The surface this binder covers is a mostly helical stretch of Meiotic nuclear division protein 1 homolog from Filarioidea, where exposed aliphatic and aromatic side chains run between lysines and arginines. The binder is a 64-residue minibinder with two helices. All structures and changes in binding described here are computed, and none has been checked by experiment.

Target sequence: MLELFYESNEFFQMKDLEKIAPKKKGIVPQSVKGITQLLVDEGLVECEKIGTFVCYWAFPSQAVITRKKQLQELDEKIYNLETKLQELKTDVAVAKNGKEATAEREKLQLQINELQTKHETLMKKLEKLSEEGPEAIARLENETAKIRDKANRWTDNIFAAKKWCKKKFNIEEKVLNAQFEIPSELDYLD

Starting design: MVEDVLLKLMKTMAAMVEFLLEQEDNDDDEDFEEFFEEMRDEWEEAMDDYEAVQELLEEFRRRS

Backbone model:
């Protein structure tokens, strides 16, 4: 489903997706709406209502940023959980040095078990995101590079048009930049 | 966003092309015809993409 959005670098209505996705990607037509909503919920597809219809799109550079942000957030959550687990293990060790089984030690052990389950869940999410991510990120980065190359070509086109206006109409560059809102420091994207 | 930069550049270029096409001196200028023809395929592709995305961006801004 995501590949459909990145292949075209276009935006779609739901009716377009329900027509195209089954043919191009073999997705069951009845599932298209649900899968698209999941992609919107995950932040991988943007959804906006324009007038009377709803448009869906994915910009490759936004998807890379979103994916990298998700990985960073998971790493932070895992680090925080590992820190809490170590603190609780230390607390249990201190309670054992008291040489008594207490309700506090039982409570701490329940917390450790709960956090270990959350840690396992987050590690599975990280593994799945990392497994699915490298090839998808590489494709998104390639599409972003194509768009950057187009932007640099259009920067050249603007330079050529400014040169033409100066040559043929003797218009000062300052006037052209003001008239067309061209940044005076317009330069290529890296 | 790289996409936003591209759209801004395409909008600027469309305004410049419109200005250049309105200049009567360019109608018969052989150098301008060569310049325009070299840019034509990129302008047609850009104008199609630009118009569709521009309508979305303007509608999006109205709703903000």
């Amino acid at each position: 489903m995501l590949e459909l959005f990145y292949e075209s670098n276009e935006f779609f209505q739901m009716k377009d997706l329900e027509k195209i996705a089954p043919k191009k990607k073999g997705i069951v037509p009845q599932s298209v709406k649900g899968i698209t909503q999941l992609l919107v919920d995950e932040g991988l597809v943007e959804c906006e209502k324009i007038g009377t219809f709803v448009c869906y799109w994915a910009f490759p550079s936004q998807a890379v940023i979103t994916r990298k942000k998700q990985l960073q957030e998971l790493d932070e959550k895992i680090y925080n959980l590992e820190t809490k687990l170590q603190e609780l293990k230390t607390d249990v060790a201190v309670a054992k040095n008291g040489k008594e089984a207490t309700a506090e030690r039982e409570k701490l052990q329940l917390q450790i078990n709960e956090l270990q389950t959350k840690h396992e869940t987050l590690m599975k999410k990280l593994e799945k995101l990392s497994e699915e991510g490298p090839e998808a990120i590489a494709r998104l980065e390639n599409e972003t590079a194509k768009i950057r190359d187009k932007a640099n070509r259009w920067t050249d086109n603007i330079f050529a048009a400014k040169k033409w206006c100066k040559k043929k109409f003797n218009i000062e560059e300052k006037v052209l930049n003001a008239q067309f809102e061209i940044p005076s420091e317009l330069d290529y994207l890296d | 966003m790289v996409e936003d930069v591209l759209l801004k550049l395409m909008k600027t270029m469309a305004a410049m092309v419109e200005f250049l096409l309105e200049q009567e001196d360019n109608d018969d200028d052989e150098d301008f015809e060569e310049f325009f023809e070299e840019m034509r395929d990129e302008w047609e592709e850009a104008m199609d993409d630009y118009e569709a995305v521009q309508e979305l961006l303007e509608e999006f801004r109205r709703r903000s």

At the start, the binder's first helix lays V2, L6, L9, M13 and M16 along a strip formed by target I147, A151, W154, I158 and A161. Its second helix also meets W154 and pairs glutamates with target K150 and R153. Each variant is built on the running best and compared with it.

## Variant 1

D25E/F35R/L56Y is predicted to impair binding severely. Of these binder residues, only F35 in the second helix has steady contacts beforehand, with target A160 and A161. A charged arginine plausibly suits that nonpolar patch poorly, but the variant cannot be placed reliably, and no swap is isolated.

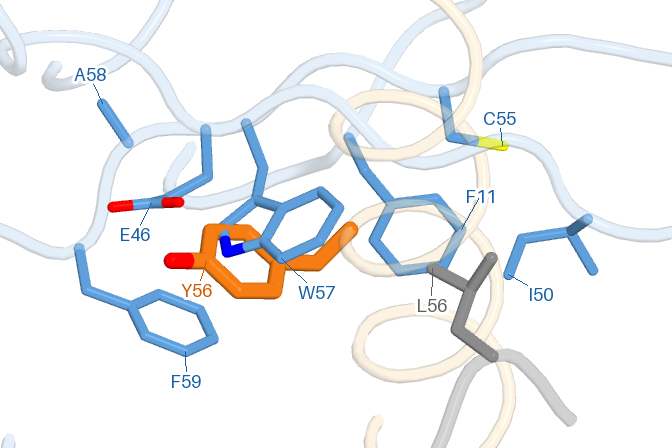
L56Y overlaid on the earlier pose near target F11, W57 and F59, with the old side chain gray, the new one orange and target residues blue. Only one of the repeated predictions is pictured each time, with dashes for its possible hydrogen bonds; the text counts only contacts that most of the models share.

## Variant 2

With M16E/E42A/A52L, predicted affinity decreases sharply, and the binding geometry is uncertain. Binder M16 had rested against target A161, K162, F180 and I182, a largely greasy site for a carboxylate. Alanine cannot keep E42's salt bridge to target R153 or its hydrogen bond to N157. Either swap could be costly, while binder A52 had no lasting contact.

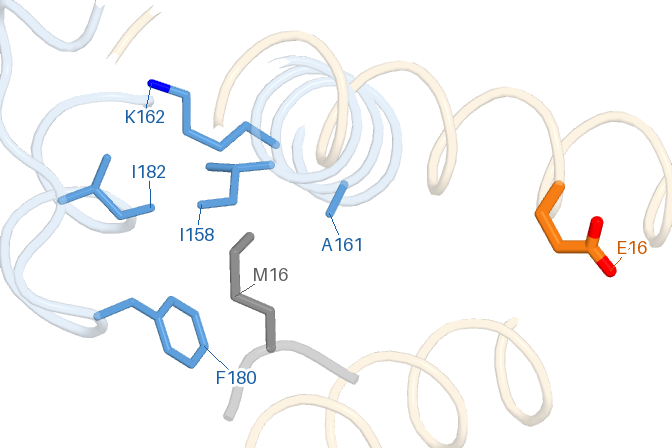
M16E overlaid on the earlier pose among target I158, A161, K162, F180 and I182.

## Variant 3

V5I/A15L/E59W is disfavored by the calculation. Binder V5 and A15 originally touch target L189 and F180, respectively, and E59 has no regular partner. Larger side chains may crowd the first helix's contacts, although there is no dependable model to confirm it.

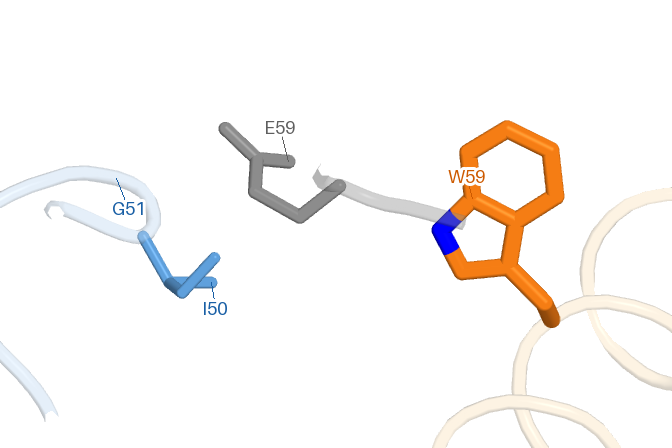
E59W superimposed on the earlier pose beside target I50 and G51.

## Variant 4

V2I/M16L/V53Y is predicted to improve binding greatly and replaces the start as the running best. Binder I2 keeps target I147 and R148 and adds L189. L16 retains target A161 and F180, trading K162 and I182 for I158. Where V53 had no stable contact, Y53 reaches from the second helix to target L140, E143, T144 and I147, hydrogen bonding to T144.

The tyrosine's added coverage is an attractive explanation, but the swaps arrive together and the whole binder shifts. Binder V5 leaves target L189, L9 leaves target W154, and R63 approaches the like charge of target R139.

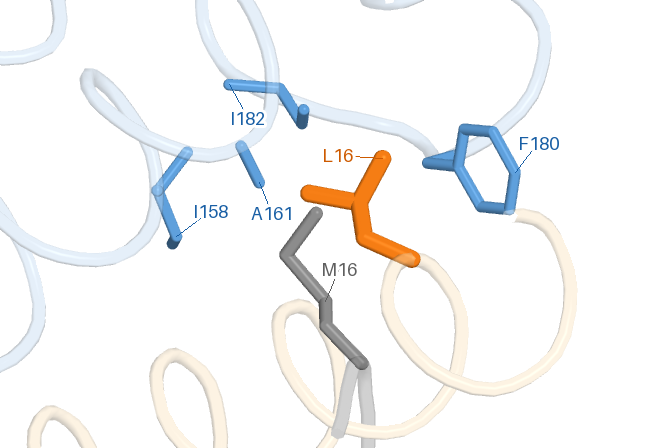
M16L near target I158, A161, F180 and I182, with the old binder overlaid on the new pose.

## Variant 5

Predicted affinity increases with M1S/A46S, and both swaps carry forward. The binder's first residue only grazes the target before and after. In the second helix, S46 replaces a nonpolar contact with a hydrogen bond to target W154, whose ring also gains binder M39. A small hydroxyl can partner the indole NH, which may account for the gain, though its share is not isolated.

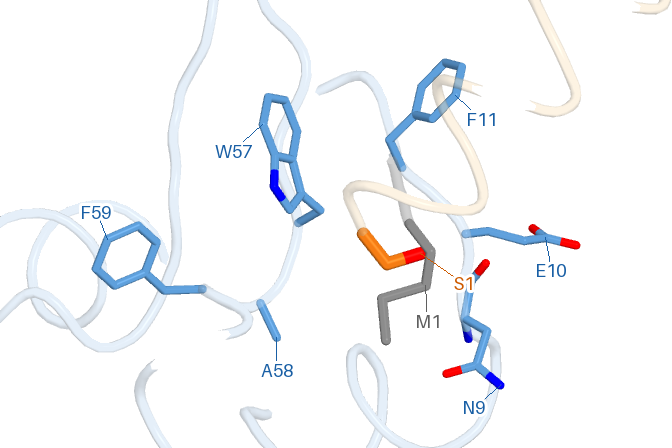
M1S near target N9, E10, F11, W57 and F59.

## Variant 6

L6F is inferior by the score. Binder L6 sits among target I147, K150, A151 and W154, and phenylalanine keeps all but W154. Binder Y53 also loses its hydrogen bond to target T144. Despite some new contacts elsewhere, the rigid ring seems to fit this site less well than leucine.

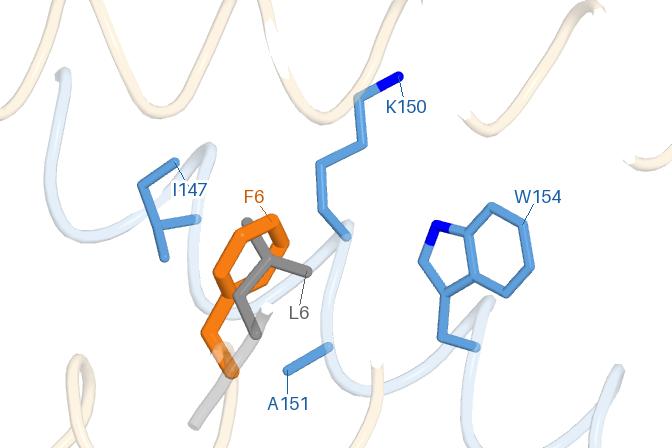
L6F among target I147, K150, A151 and W154.

## Variant 7

For E3D/M10W/E59A, predicted binding is greatly reduced, and no reliable placement emerges. Binder E3 had only glancing contacts, but M10 lay against target W154 and E59 formed a salt bridge with target R139. Crowding by the new tryptophan and loss of the charge pair are both possible causes.

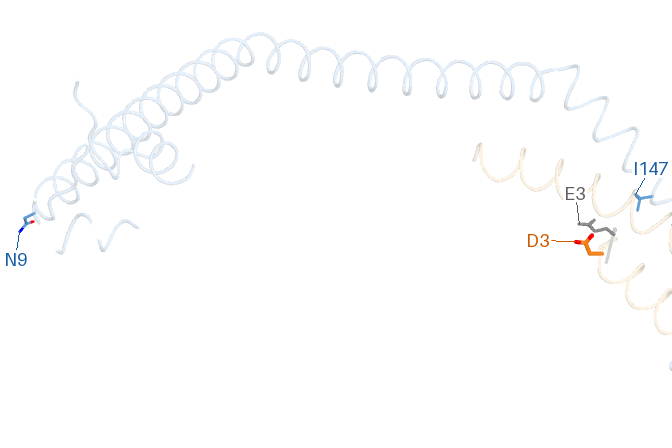
E3D beside target N9 and I147.

## Variant 8

The calculation strongly disfavors L6I/M10Q. Both original binder residues contact target W154. Isoleucine branches closer to the backbone than leucine, and glutamine is more polar than methionine, so either might disturb that nonpolar cluster. The modeled complex is too uncertain to show new contacts.

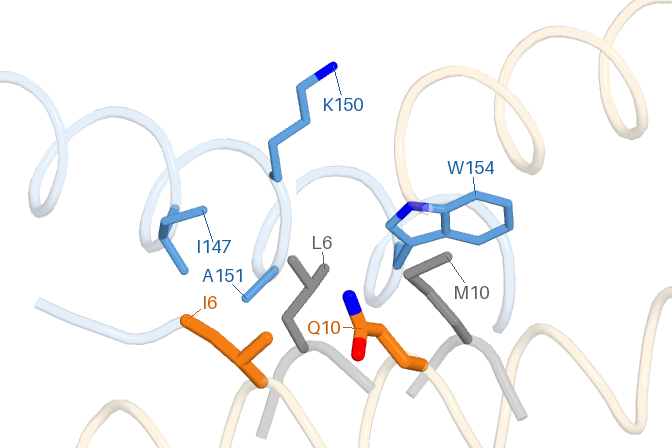
L6I/M10Q overlaid on the earlier pose against target I147, K150, A151 and W154.

## Variant 9

L6A is predicted to impair binding greatly. Alanine only brushes target I147 and A151 and no longer reaches K150 or W154. The binder shifts, separating its M39 from target W154 and its L20 and N26 from target F169. Taken with L6F, this suggests that the site needs leucine's particular size and shape.

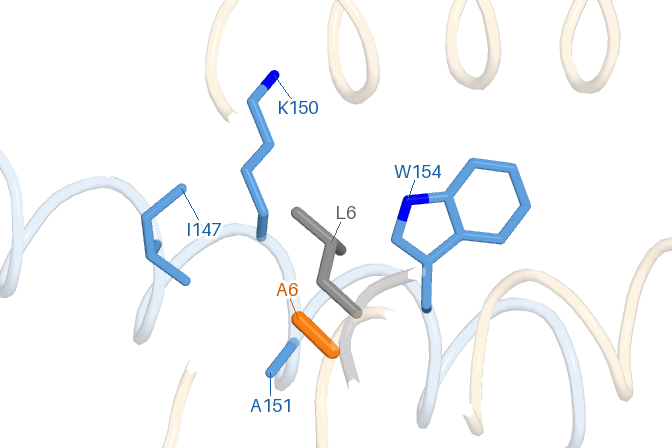
L6A with target I147, K150, A151 and W154.

## Variant 10

S1W/I2Q is far inferior by the score. Binder W1 finds target L189, while Q2 keeps target R148 and L189 but loses I147. The hydrogen bond from binder Y53 also disappears. Losing nonpolar cover over target I147 may matter, but so may the bulky new terminus.

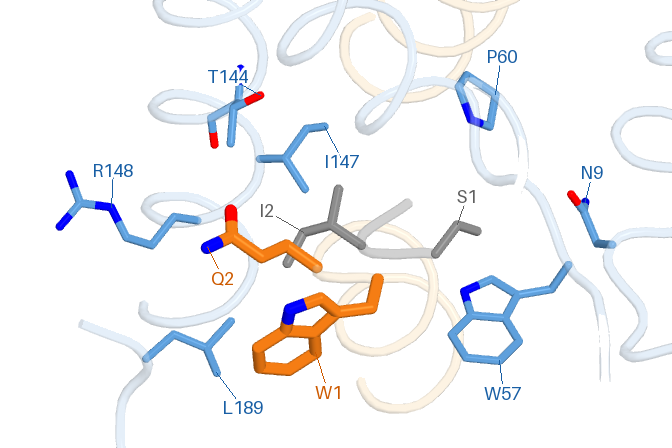
S1W/I2Q near target W57, I147, R148 and L189.

## Variant 11

D25F leaves predicted binding essentially unchanged and is not kept. In the binder's connecting loop, D25 had touched target F169. Phenylalanine finds no lasting partner, and binder N26 loses F169 too, suggesting that these loop contacts contribute little.

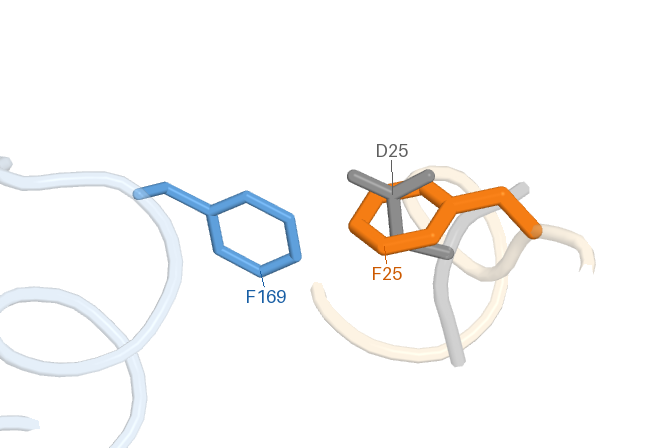
D25F near target F169.

## Variant 12

M13A is favored by the calculation and joins the running best. Binder M13 had spanned target W154, N157, I158 and A161, whereas alanine touches only W154. Meanwhile, binder L20 gains target W164, and binder F35 gains target A160 and W164. The smaller side chain may let both helices settle more closely against the target.

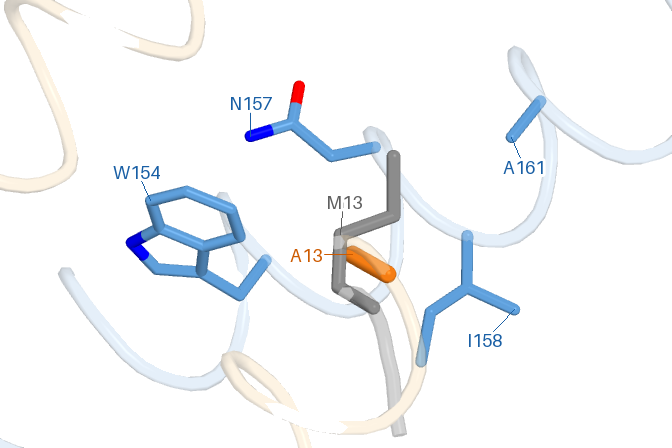
M13A among target W154, N157, I158 and A161.

## Variant 13

With Q23R, predicted affinity stays about level, so the running best stands. Both side chains meet target F169 from the end of the first helix, probably through their methylene groups. Binder D25 loses its contact with that ring at no evident cost.

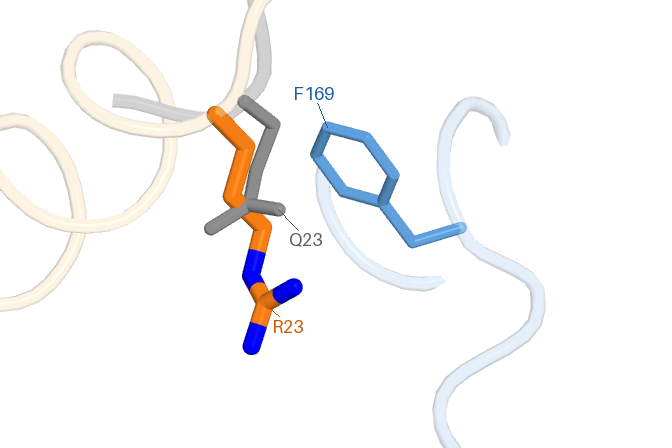
Q23R beside target F169, with the old binder superimposed on the new pose.

## Variant 14

T12K/E24A/E42Q is about equal by the score and is not carried forward. Binder K12 exchanges contacts with target I158 and I182 for a hydrogen bond to the E181 backbone, and A24 skims target F169. Q42 loses the salt bridge to target R153 but still touches R153 and W154 and hydrogen bonds to N157. Binder E45's salt bridge and Y53's hydrogen bond also go, so these links are either modest contributors or offset by gains.

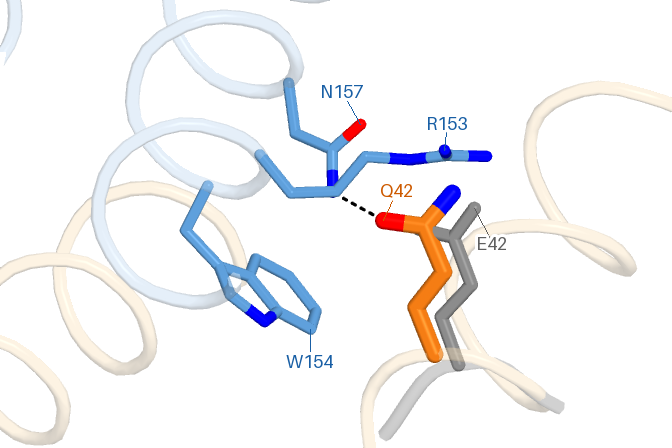
E42Q with target R153, W154 and N157.

## Variant 15

Predicted binding is reduced by D49N/L57F. Binder N49 gives up a salt bridge to target K150 and keeps only faint contacts. F57 retains target P60 and adds Y6 and A63. The lost charge pair may outweigh the broader contact, although the ring could itself be unfavorable.

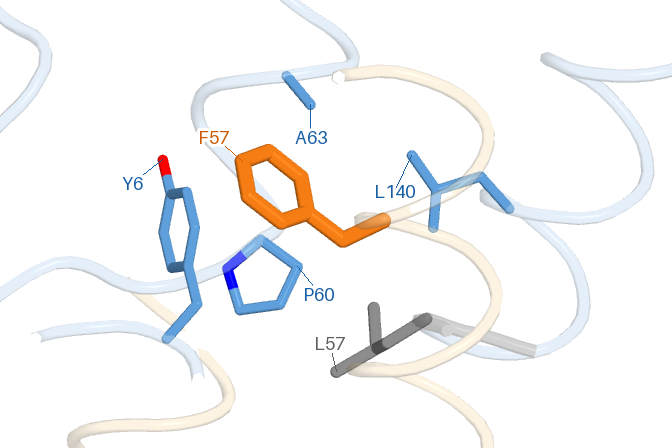
L57F near target Y6, P60, A63 and L140.

## Variant 16

E3D/Y50I has little effect on predicted binding and is not adopted. Both binder positions lightly touch target I147 before and after, and Y53's hydrogen bond to target T144 is again lost without a clear penalty. Tolerance of E3D here points toward M10W or E59A as the trouble in variant 7, though the backgrounds differ.

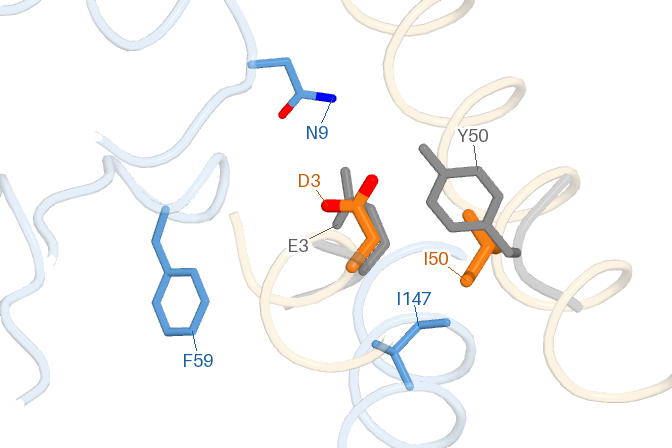
E3D/Y50I near target N9, F59 and I147.

## The final design

The overall best is variant 12, which carries M1S/V2I/M13A/M16L/A46S/V53Y. Its predicted binding is greatly improved over the start, and its interface is modeled with confidence.

Final sequence: SIEDVLLKLMKTAAALVEFLLEQEDNDDDEDFEEFFEEMRDEWEESMDDYEAYQELLEEFRRRS

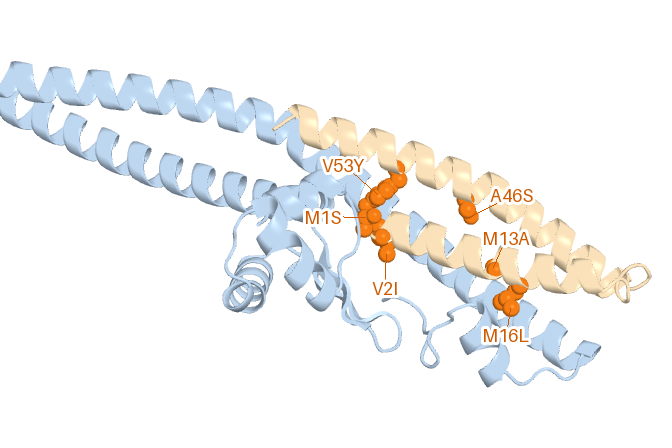
The whole final complex, with the target pale blue, the binder pale orange and side chains that differ from the start as orange spheres.

## What this target wants

The predictions favor a first helix with closely fitted aliphatic side chains along the target strip from I147 to A161. The clearest evidence, from single swaps, supports leucine at binder position 6 and alanine over methionine at 13. Binder I2 and L16 are supported as part of a group. Target W154 is the hub, surrounded by binder L6, M10, A13, M39, E42 and W43, with S46 supplying a hydrogen bond.

On the second helix, the favored design places aromatic F35 against target A160, A161 and W164, and Y53 across target L140 to I147, where coverage seems more important than the hydrogen bond. Acidic residues at binder 49 and 59 complement target K150 and R139 and appear worth keeping, although neither is changed alone. Binder positions 23 and 25 tolerate the swaps tried.

The calculations argue against alanine or phenylalanine at binder position 6. Less certainly, because those swaps come in groups, they discourage charge at 16 or 35, glutamine at 2 or 10, and extra bulk at 5, 10 or 15.